Interviewer: The starting design is a 64-residue minibinder against the RNA 2',3'-cyclic phosphodiesterase of a Nitrososphaerota archaeon.

The target sequence is: MRAFVALEVPRESVITAMVSVQEELSKTQADLKVVSRENLHFTVKFLGEISEWQAREADKRLKSLELGRAAVTLEGVGAFPSPGHPNVIWAGVAQADRGKIVPMAERVIAELRGIGEEDSRPFQPHITLARVRSAAKREALVSFLQLNATRKFGSVELTHLKFKSSELTPRGPVYADVGVYPLR

The starting binder is: SRKAREIAALARDLHDTYLETEERYLYVGEPGAPPTPAGIRRFRREMAPTTRLILPRVREVLAR

This is the structural model for those sequences.
Amino acid sequence: MRAFVALEVPRESVITAMVSVQEELSKTQADLKVVSRENLHFTVKFLGEISEWQAREADKRLKSLELGRAAVTLEGVGAFPSPGHPNVIWAGVAQADRGKIVPMAERVIAELRGIGEEDSRPFQPHITLARVRSAAKREALVSFLQLNATRKFGSVELTHLKFKSSELTPRGPVYADVGVYPLR
Amino acid sequence: SRKAREIAALARDLHDTYLETEERYLYVGEPGAPPTPAGIRRFRREMAPTTRLILPRVREVLAR
């Protein structure tokens, strides 16, 4: 199965604020694939293709992992690879709160060592809002990102880690929950 | 035409899958950093099965 591990965003006011930005992005007339509201999350680790045995092992490790809850402020609209070349448009975490989410994510990544794809790049907390399909209206996107670099989304308490599968279909990816792990 | 609209929809779905896979293997990391050779190789390996899912549907539409 193709799988990943994510932190859920459970606060509706924060989700609504992100959806509002997605609607504003769509008004630029840029060629975007907007992420559905139920898929707005922090991806902690992408495992890639794993066996059923590997999935059961990951589930056991995640069930035994004891993580505390943390409250983080979501702030800023940014892009990968950069705001000047936006291919992925995302909502960020306030700089002051990185010390709350980065160590949590790194404990999850370390716990899953040896399962799935390994990636030595540092964890960069972000929530993907949209993916850019073409260069249509790119200057409008760049201007939007400049104006919204400090956009406020509100604060959220991180309460659940999820282990998810991703099936690639001709209509795009379909996600399902494999495991759900309350944070303490 | 109906055939052309159906093929365009399949092509868009393939492209949307490519965009997600690009994010996963090519862009997450240091801001502004270029994709790594390993990331590009993983991206290509991931996309080969997805392309194979769409080709039979394109052939089916063209055969009607």

How does it sit?

Designer: Every structure and outcome here is a prediction from modeled complexes, and none is measured. The binder's first helix supplies most of the interface. Its Asp16, Glu20 and Glu23 form salt bridges with target Arg133, Arg2 and Arg131, respectively, while its Leu19 lies against target residues 131 to 133. The following loop hydrogen-bonds to target Arg121 and Pro81, and the second helix reaches target Glu117, Arg2 and Pro170.

Interviewer: What does Arg42→Val do in the binder's second helix?

Designer: It is predicted to be deleterious. The arginine forms a salt bridge with target Glu117 and a hydrogen bond to the backbone of target Glu118. With valine, the binder cannot be placed reliably. A short, branched side chain probably cannot reach that loop. The start remains the working design.

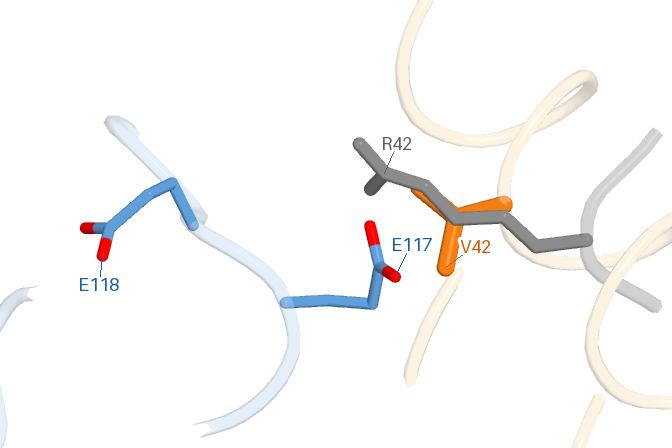
Arg42→Val beside target Glu117 and Glu118, with the old side chain gray, the new one orange and target residues blue. The close-ups each come from a single predicted structure, whose polar contacts are dashed; only those that persist from model to model count as bonds in the text.

Interviewer: And Leu19→Val/Glu23→Asp/Tyr27→Gln, all in the first helix?

Designer: This is a much poorer predicted binder, with no dependable pose, and it is dropped. Binder Glu23 normally hydrogen-bonds to target His126 and Thr128 alongside its salt bridge, and binder Tyr27 rests on target Phe80, Pro81 and Asn87. All three mutations shrink interface side chains, so lost reach is plausible, but their effects cannot be separated.

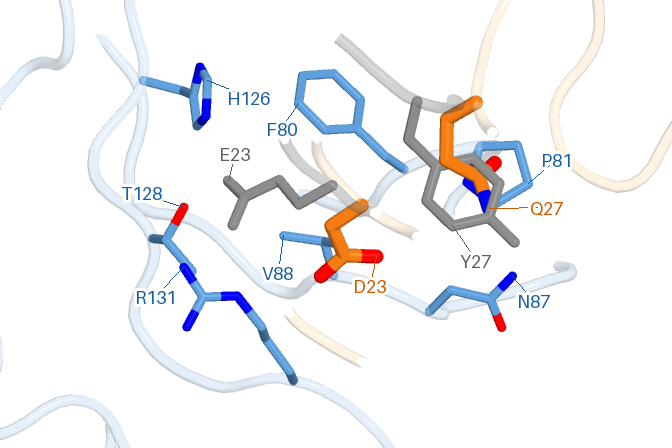
Glu23→Asp/Tyr27→Gln laid onto the earlier pose, with target Phe80, Asn87, His126, Thr128 and Arg131.

Interviewer: What about Asp13→Asn/Asp16→Thr/Glu46→Lys?

Designer: The predicted effect is strongly negative, and no clear binding mode emerges. The set removes the acidic partners of target Arg133 and Arg2, and the lysine could repel Arg2. It also alters binder Asp13, which lies against target Pro170 and Arg171. Poorer charge matching is a likely explanation, and the working design stays as it is.

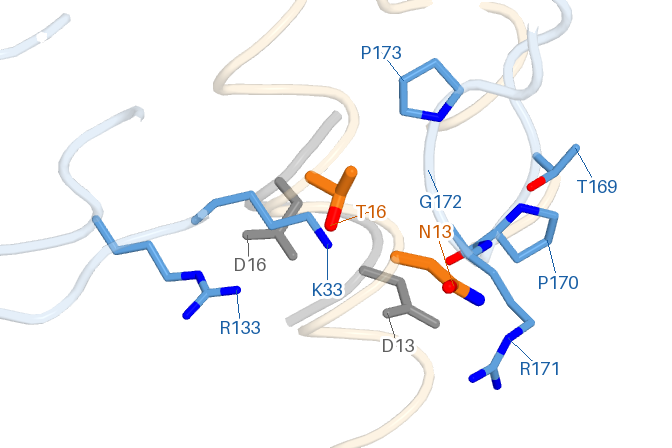
Asp13→Asn/Asp16→Thr laid onto the earlier pose, with target Lys33, Arg133, Pro170 and Arg171.

Interviewer: How does Arg12→Gln/Tyr25→Leu/Ile54→Leu fare?

Designer: It is predicted to be neutral and is not kept. Binder Gln12 still touches target Arg133, without the like charge. Binder Leu25 keeps the contact with target Phe46 and adds a backbone hydrogen bond to target Arg121, while position 54 hardly meets the target either way. Elsewhere, binder Arg24 gains a hydrogen bond to target Thr43, but binder Glu46 loses its salt bridge. The gains and losses may cancel.

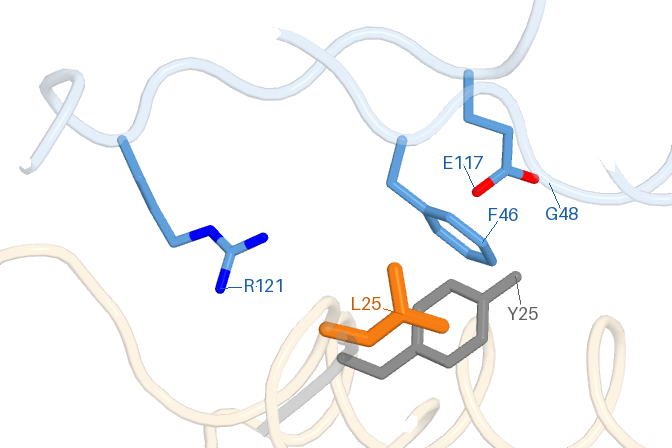
Tyr25→Leu with target Phe46, Gly48, Glu117 and Arg121.

Interviewer: What happens with Val28→Arg, in the binder's loop?

Designer: That gives a poorer predicted binder, so valine stays. Its backbone hydrogen-bonds to target Arg121, whereas the variant has no trustworthy placement. A long, positive side chain may be unwelcome so near a target arginine.

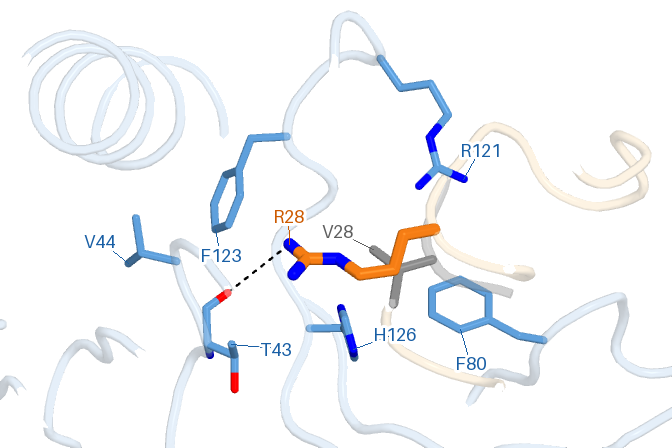
Val28→Arg with target Phe80, Arg121, Phe123 and His126.

Interviewer: And Leu19→Tyr/Glu20→Trp/Thr21→Glu?

Designer: Together they are predicted to be strongly deleterious and are set aside. Binder Glu20 ordinarily pairs with target Arg2 and hydrogen-bonds to target Tyr175, while binder Thr21 only grazes that arginine. Two large aromatics may crowd this face of the first helix, though the pose is too uncertain to show it.

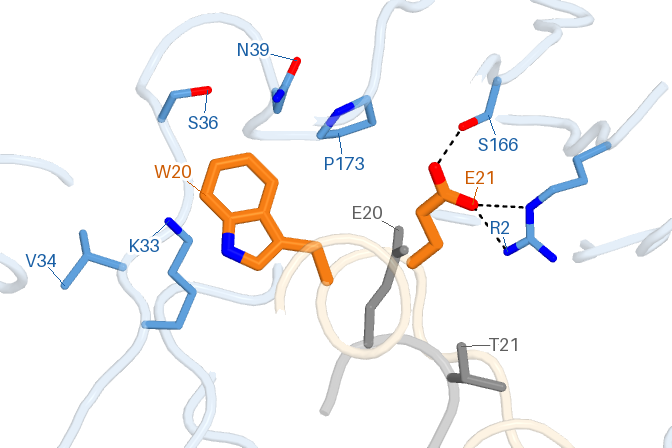
Glu20→Trp/Thr21→Glu with target Arg2, Lys33, Ser36 and Asn39.

Interviewer: What does Arg24→His do?

Designer: The predicted effect is positive. On the first helix, the arginine touches target Phe46 but sits near the like charge of target Arg2. Histidine keeps the Phe46 contact, adds packing against target Thr43 and makes a backbone hydrogen bond to target Arg121. A compact, mostly uncharged ring probably suits this basic neighborhood better. This becomes the working design.

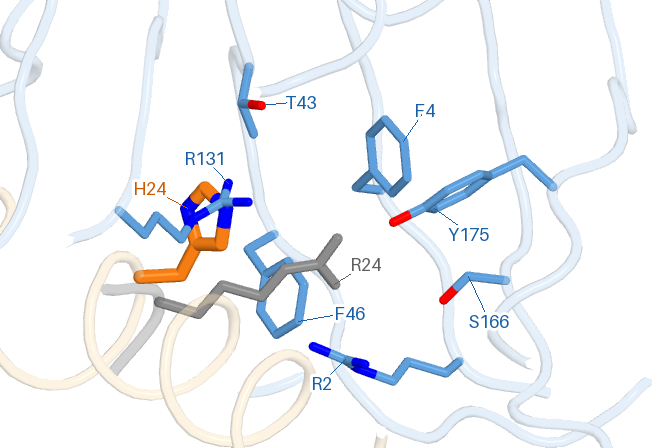
Arg24→His with target Arg2, Thr43 and Phe46.

Interviewer: How about Glu23→Met?

Designer: It makes a far poorer predicted binder, lacking any reliable pose, so glutamate stays. Methionine has similar length but cannot replace the salt bridge to target Arg131 or the hydrogen bonds to target His126 and Thr128. As a lone mutation, it suggests that this polar network anchors the binder.

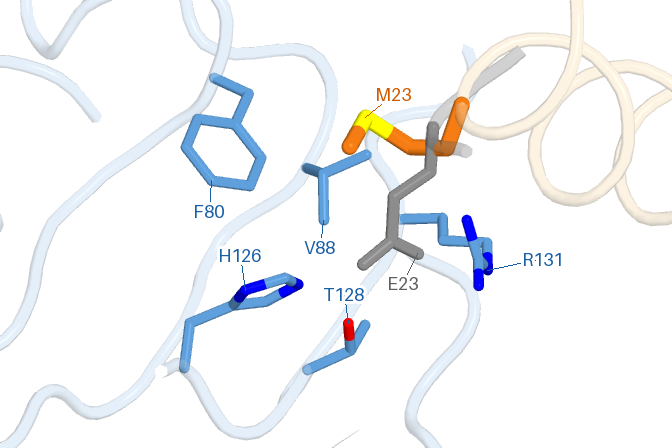
Glu23→Met with target Val88, His126, Thr128 and Arg131.

Interviewer: And Glu20→Asp?

Designer: The predicted effect is negative, and it is not adopted. Aspartate keeps the salt bridge with target Arg2 and adds one with target Arg131. However, the hydrogen bond to target Tyr175 goes, as does binder Arg12's packing against target Arg133. The longer side chain may simply fit better; an extra salt bridge does not guarantee a gain.

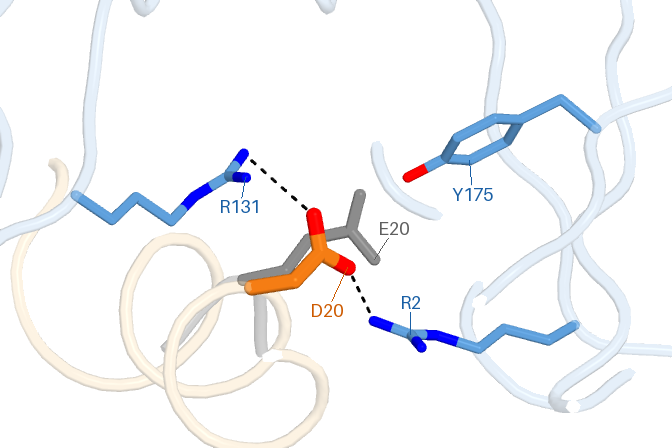
Glu20→Asp with target Arg2, Arg131 and Tyr175.

Interviewer: What comes of Leu53→Met, in the second helix?

Designer: It is predicted to be neutral. Leucine only brushes target Leu168 and Thr169, and methionine makes no lasting contact, so there seems little to gain or lose. Leucine remains.

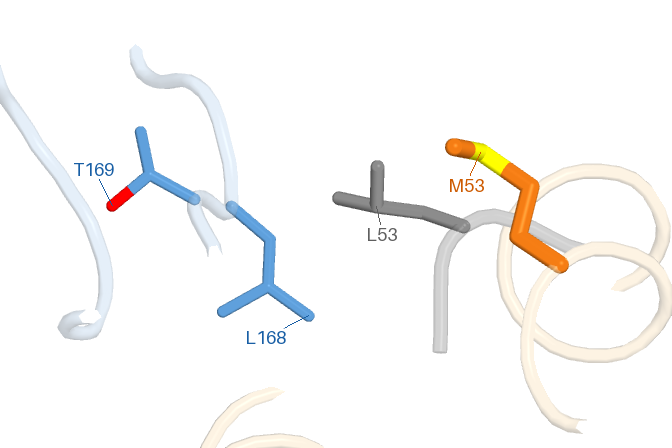
Leu53→Met with target Leu168 and Thr169.

Interviewer: And the round with Glu23→Ala/Gly32→Glu/Leu53→Phe?

Designer: That is predicted to be strongly deleterious, leaves the placement unresolved and is discarded. Alanine removes binder Glu23's carboxylate, as methionine does. But binder Gly32, whose backbone bonds to that of target Pro81, also becomes less flexible, and position 53 grows bulkier, so alanine cannot take all the blame.

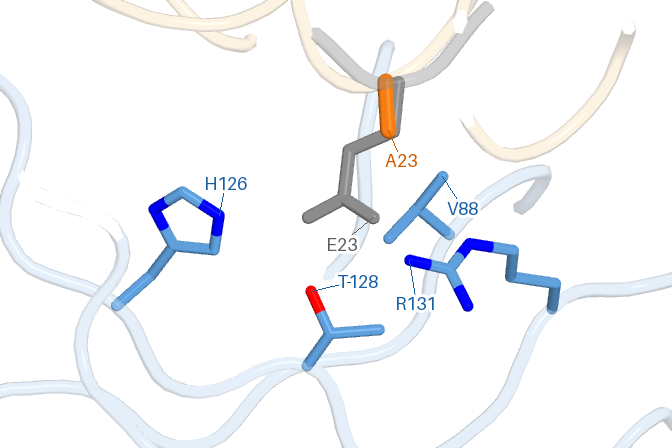
Glu23→Ala with target Val88, His126, Thr128 and Arg131.

Interviewer: What about Arg57→Trp?

Designer: It is a much better predicted binder. In the working design, this arginine near the end of the second helix only skims target Pro170. Tryptophan lies against target Leu168, Thr169 and Pro170, and its broad ring probably buries that largely nonpolar patch. Binder Leu10 also gains contact with target Pro170, and binder Tyr27 with target Pro81. Trp57 joins His24 in the working design.

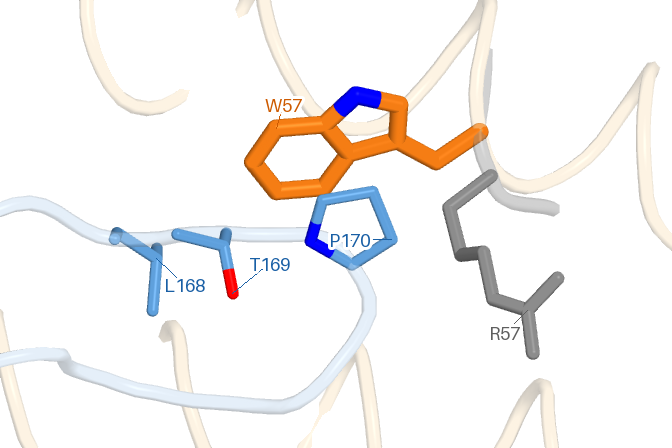
Arg57→Trp with target Leu168, Thr169 and Pro170.

Interviewer: How does Glu46→Tyr fare?

Designer: It is predicted to be deleterious, so glutamate stays. From the second helix, tyrosine touches target Arg2, Phe46, Gly48 and Glu49, but replaces the salt bridge to Arg2 with a hydrogen bond. The binder also loses backbone hydrogen bonds to target Arg121 and Gln124. The wider packing apparently does not repay those losses.

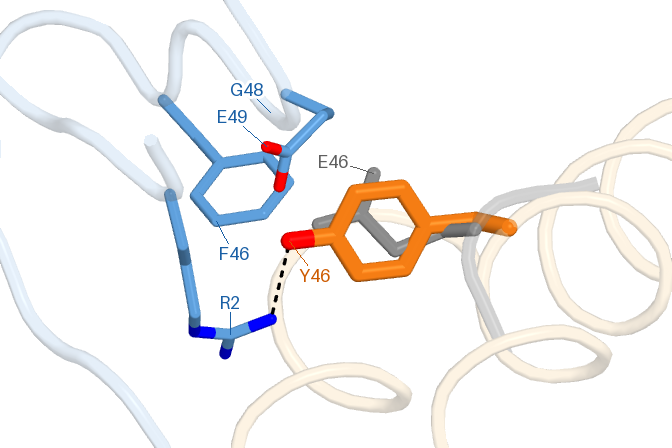
Glu46→Tyr with target Arg2, Phe46, Gly48 and Glu49.

Interviewer: And Thr21→Leu/Glu30→Pro/Arg42→Tyr?

Designer: The combination is predicted to be beneficial, and all three are carried forward. Binder Leu21 trades a hydrogen bond to target Arg2 for packing against it and target Phe46. Binder Tyr42 keeps the contacts with target Glu117 and Glu118 without putting a positive charge near target Arg121; unlike valine, it seems to have the reach. In the loop, binder Pro30 gives up contact with target Pro122 and may stiffen the backbone. There are costs, as binder Glu20 loses its salt bridge and binder Tyr27 leaves target Phe80 and Pro81. No one mutation can be credited.

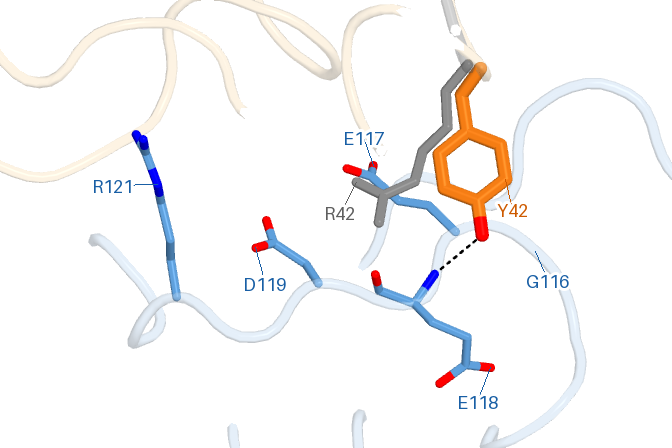
Arg42→Tyr with target Glu117, Glu118 and Arg121.

Interviewer: What does Asp13→Asn do alone?

Designer: Its predicted effect is negligible, and it is not kept. Aspartate is by now at the fringe of the interface. Asparagine hydrogen-bonds to the backbone of target Pro170 and touches target Gly172, and the contacts do not explain why that brings no gain. It hints that the earlier loss involving this mutation stems from binder position 16 or 46, although the background differs.

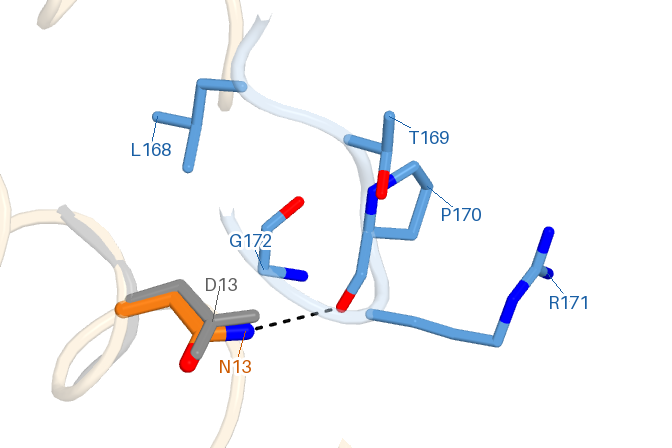
Asp13→Asn with target Pro170, Arg171 and Gly172.

Interviewer: And Glu20→Leu/Leu21→Ile/Glu46→Leu?

Designer: The predicted effect is strongly negative, with no convincing pose, so the working design stands. Binder Glu20 lies against target Arg131, and binder Glu46 pairs with target Arg2 and bonds to the backbone of target Glu49. Removing both acids probably leaves those arginines poorly matched, while isoleucine's branching may disturb the packing at position 21.

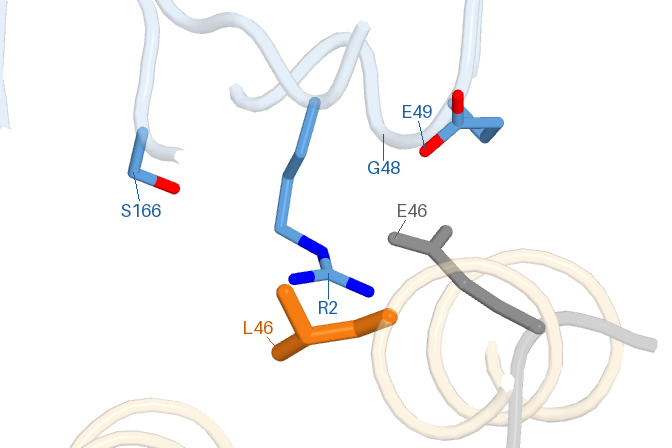
Glu46→Leu laid onto the earlier pose, with target Arg2, Gly48 and Glu49.

Interviewer: Which design comes out best overall?

Designer: The one carrying Thr21→Leu/Arg24→His/Glu30→Pro/Arg42→Tyr/Arg57→Trp. It is a far better predicted binder than the start, with a confidently modeled interface.

Its sequence is: SRKAREIAALARDLHDTYLELEEHYLYVGPPGAPPTPAGIRYFRREMAPTTRLILPWVREVLAR

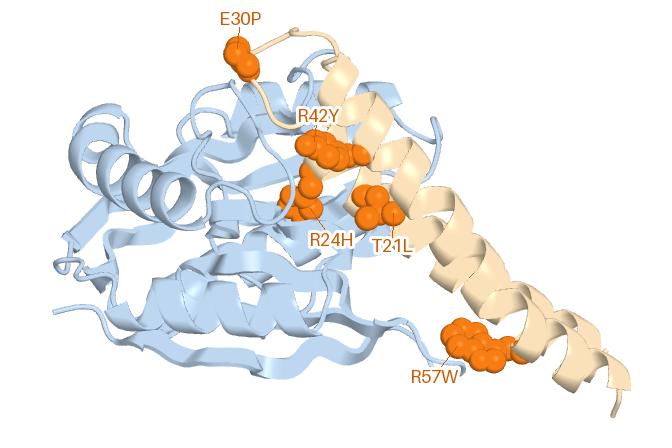
The whole final complex, with the target pale blue, the binder pale orange and side chains that differ from the start as orange spheres.

Interviewer: What does this target want from a binder?

Designer: The predictions favor acidic side chains facing its arginines. Binder Glu23 is the clearest case, engaging target His126, Thr128 and Arg131. Glutamate is also preferred to aspartate at binder position 20 and to tyrosine at 46. Binder Asp16, Leu19 and Tyr27 hold their places at the interface, though the evidence for them comes only from combined mutations.

Around that core, the predictions favor tryptophan at binder position 57, covering target Leu168 to Pro170, and histidine at 24, against target Thr43 and Phe46. Binder Leu21, Pro30 and Tyr42 are favored as a group. They argue against arginine at binder positions 24 and 28, near the target's own arginines, against a short side chain such as valine at 42, and above all against replacing the central acids with nonpolar residues.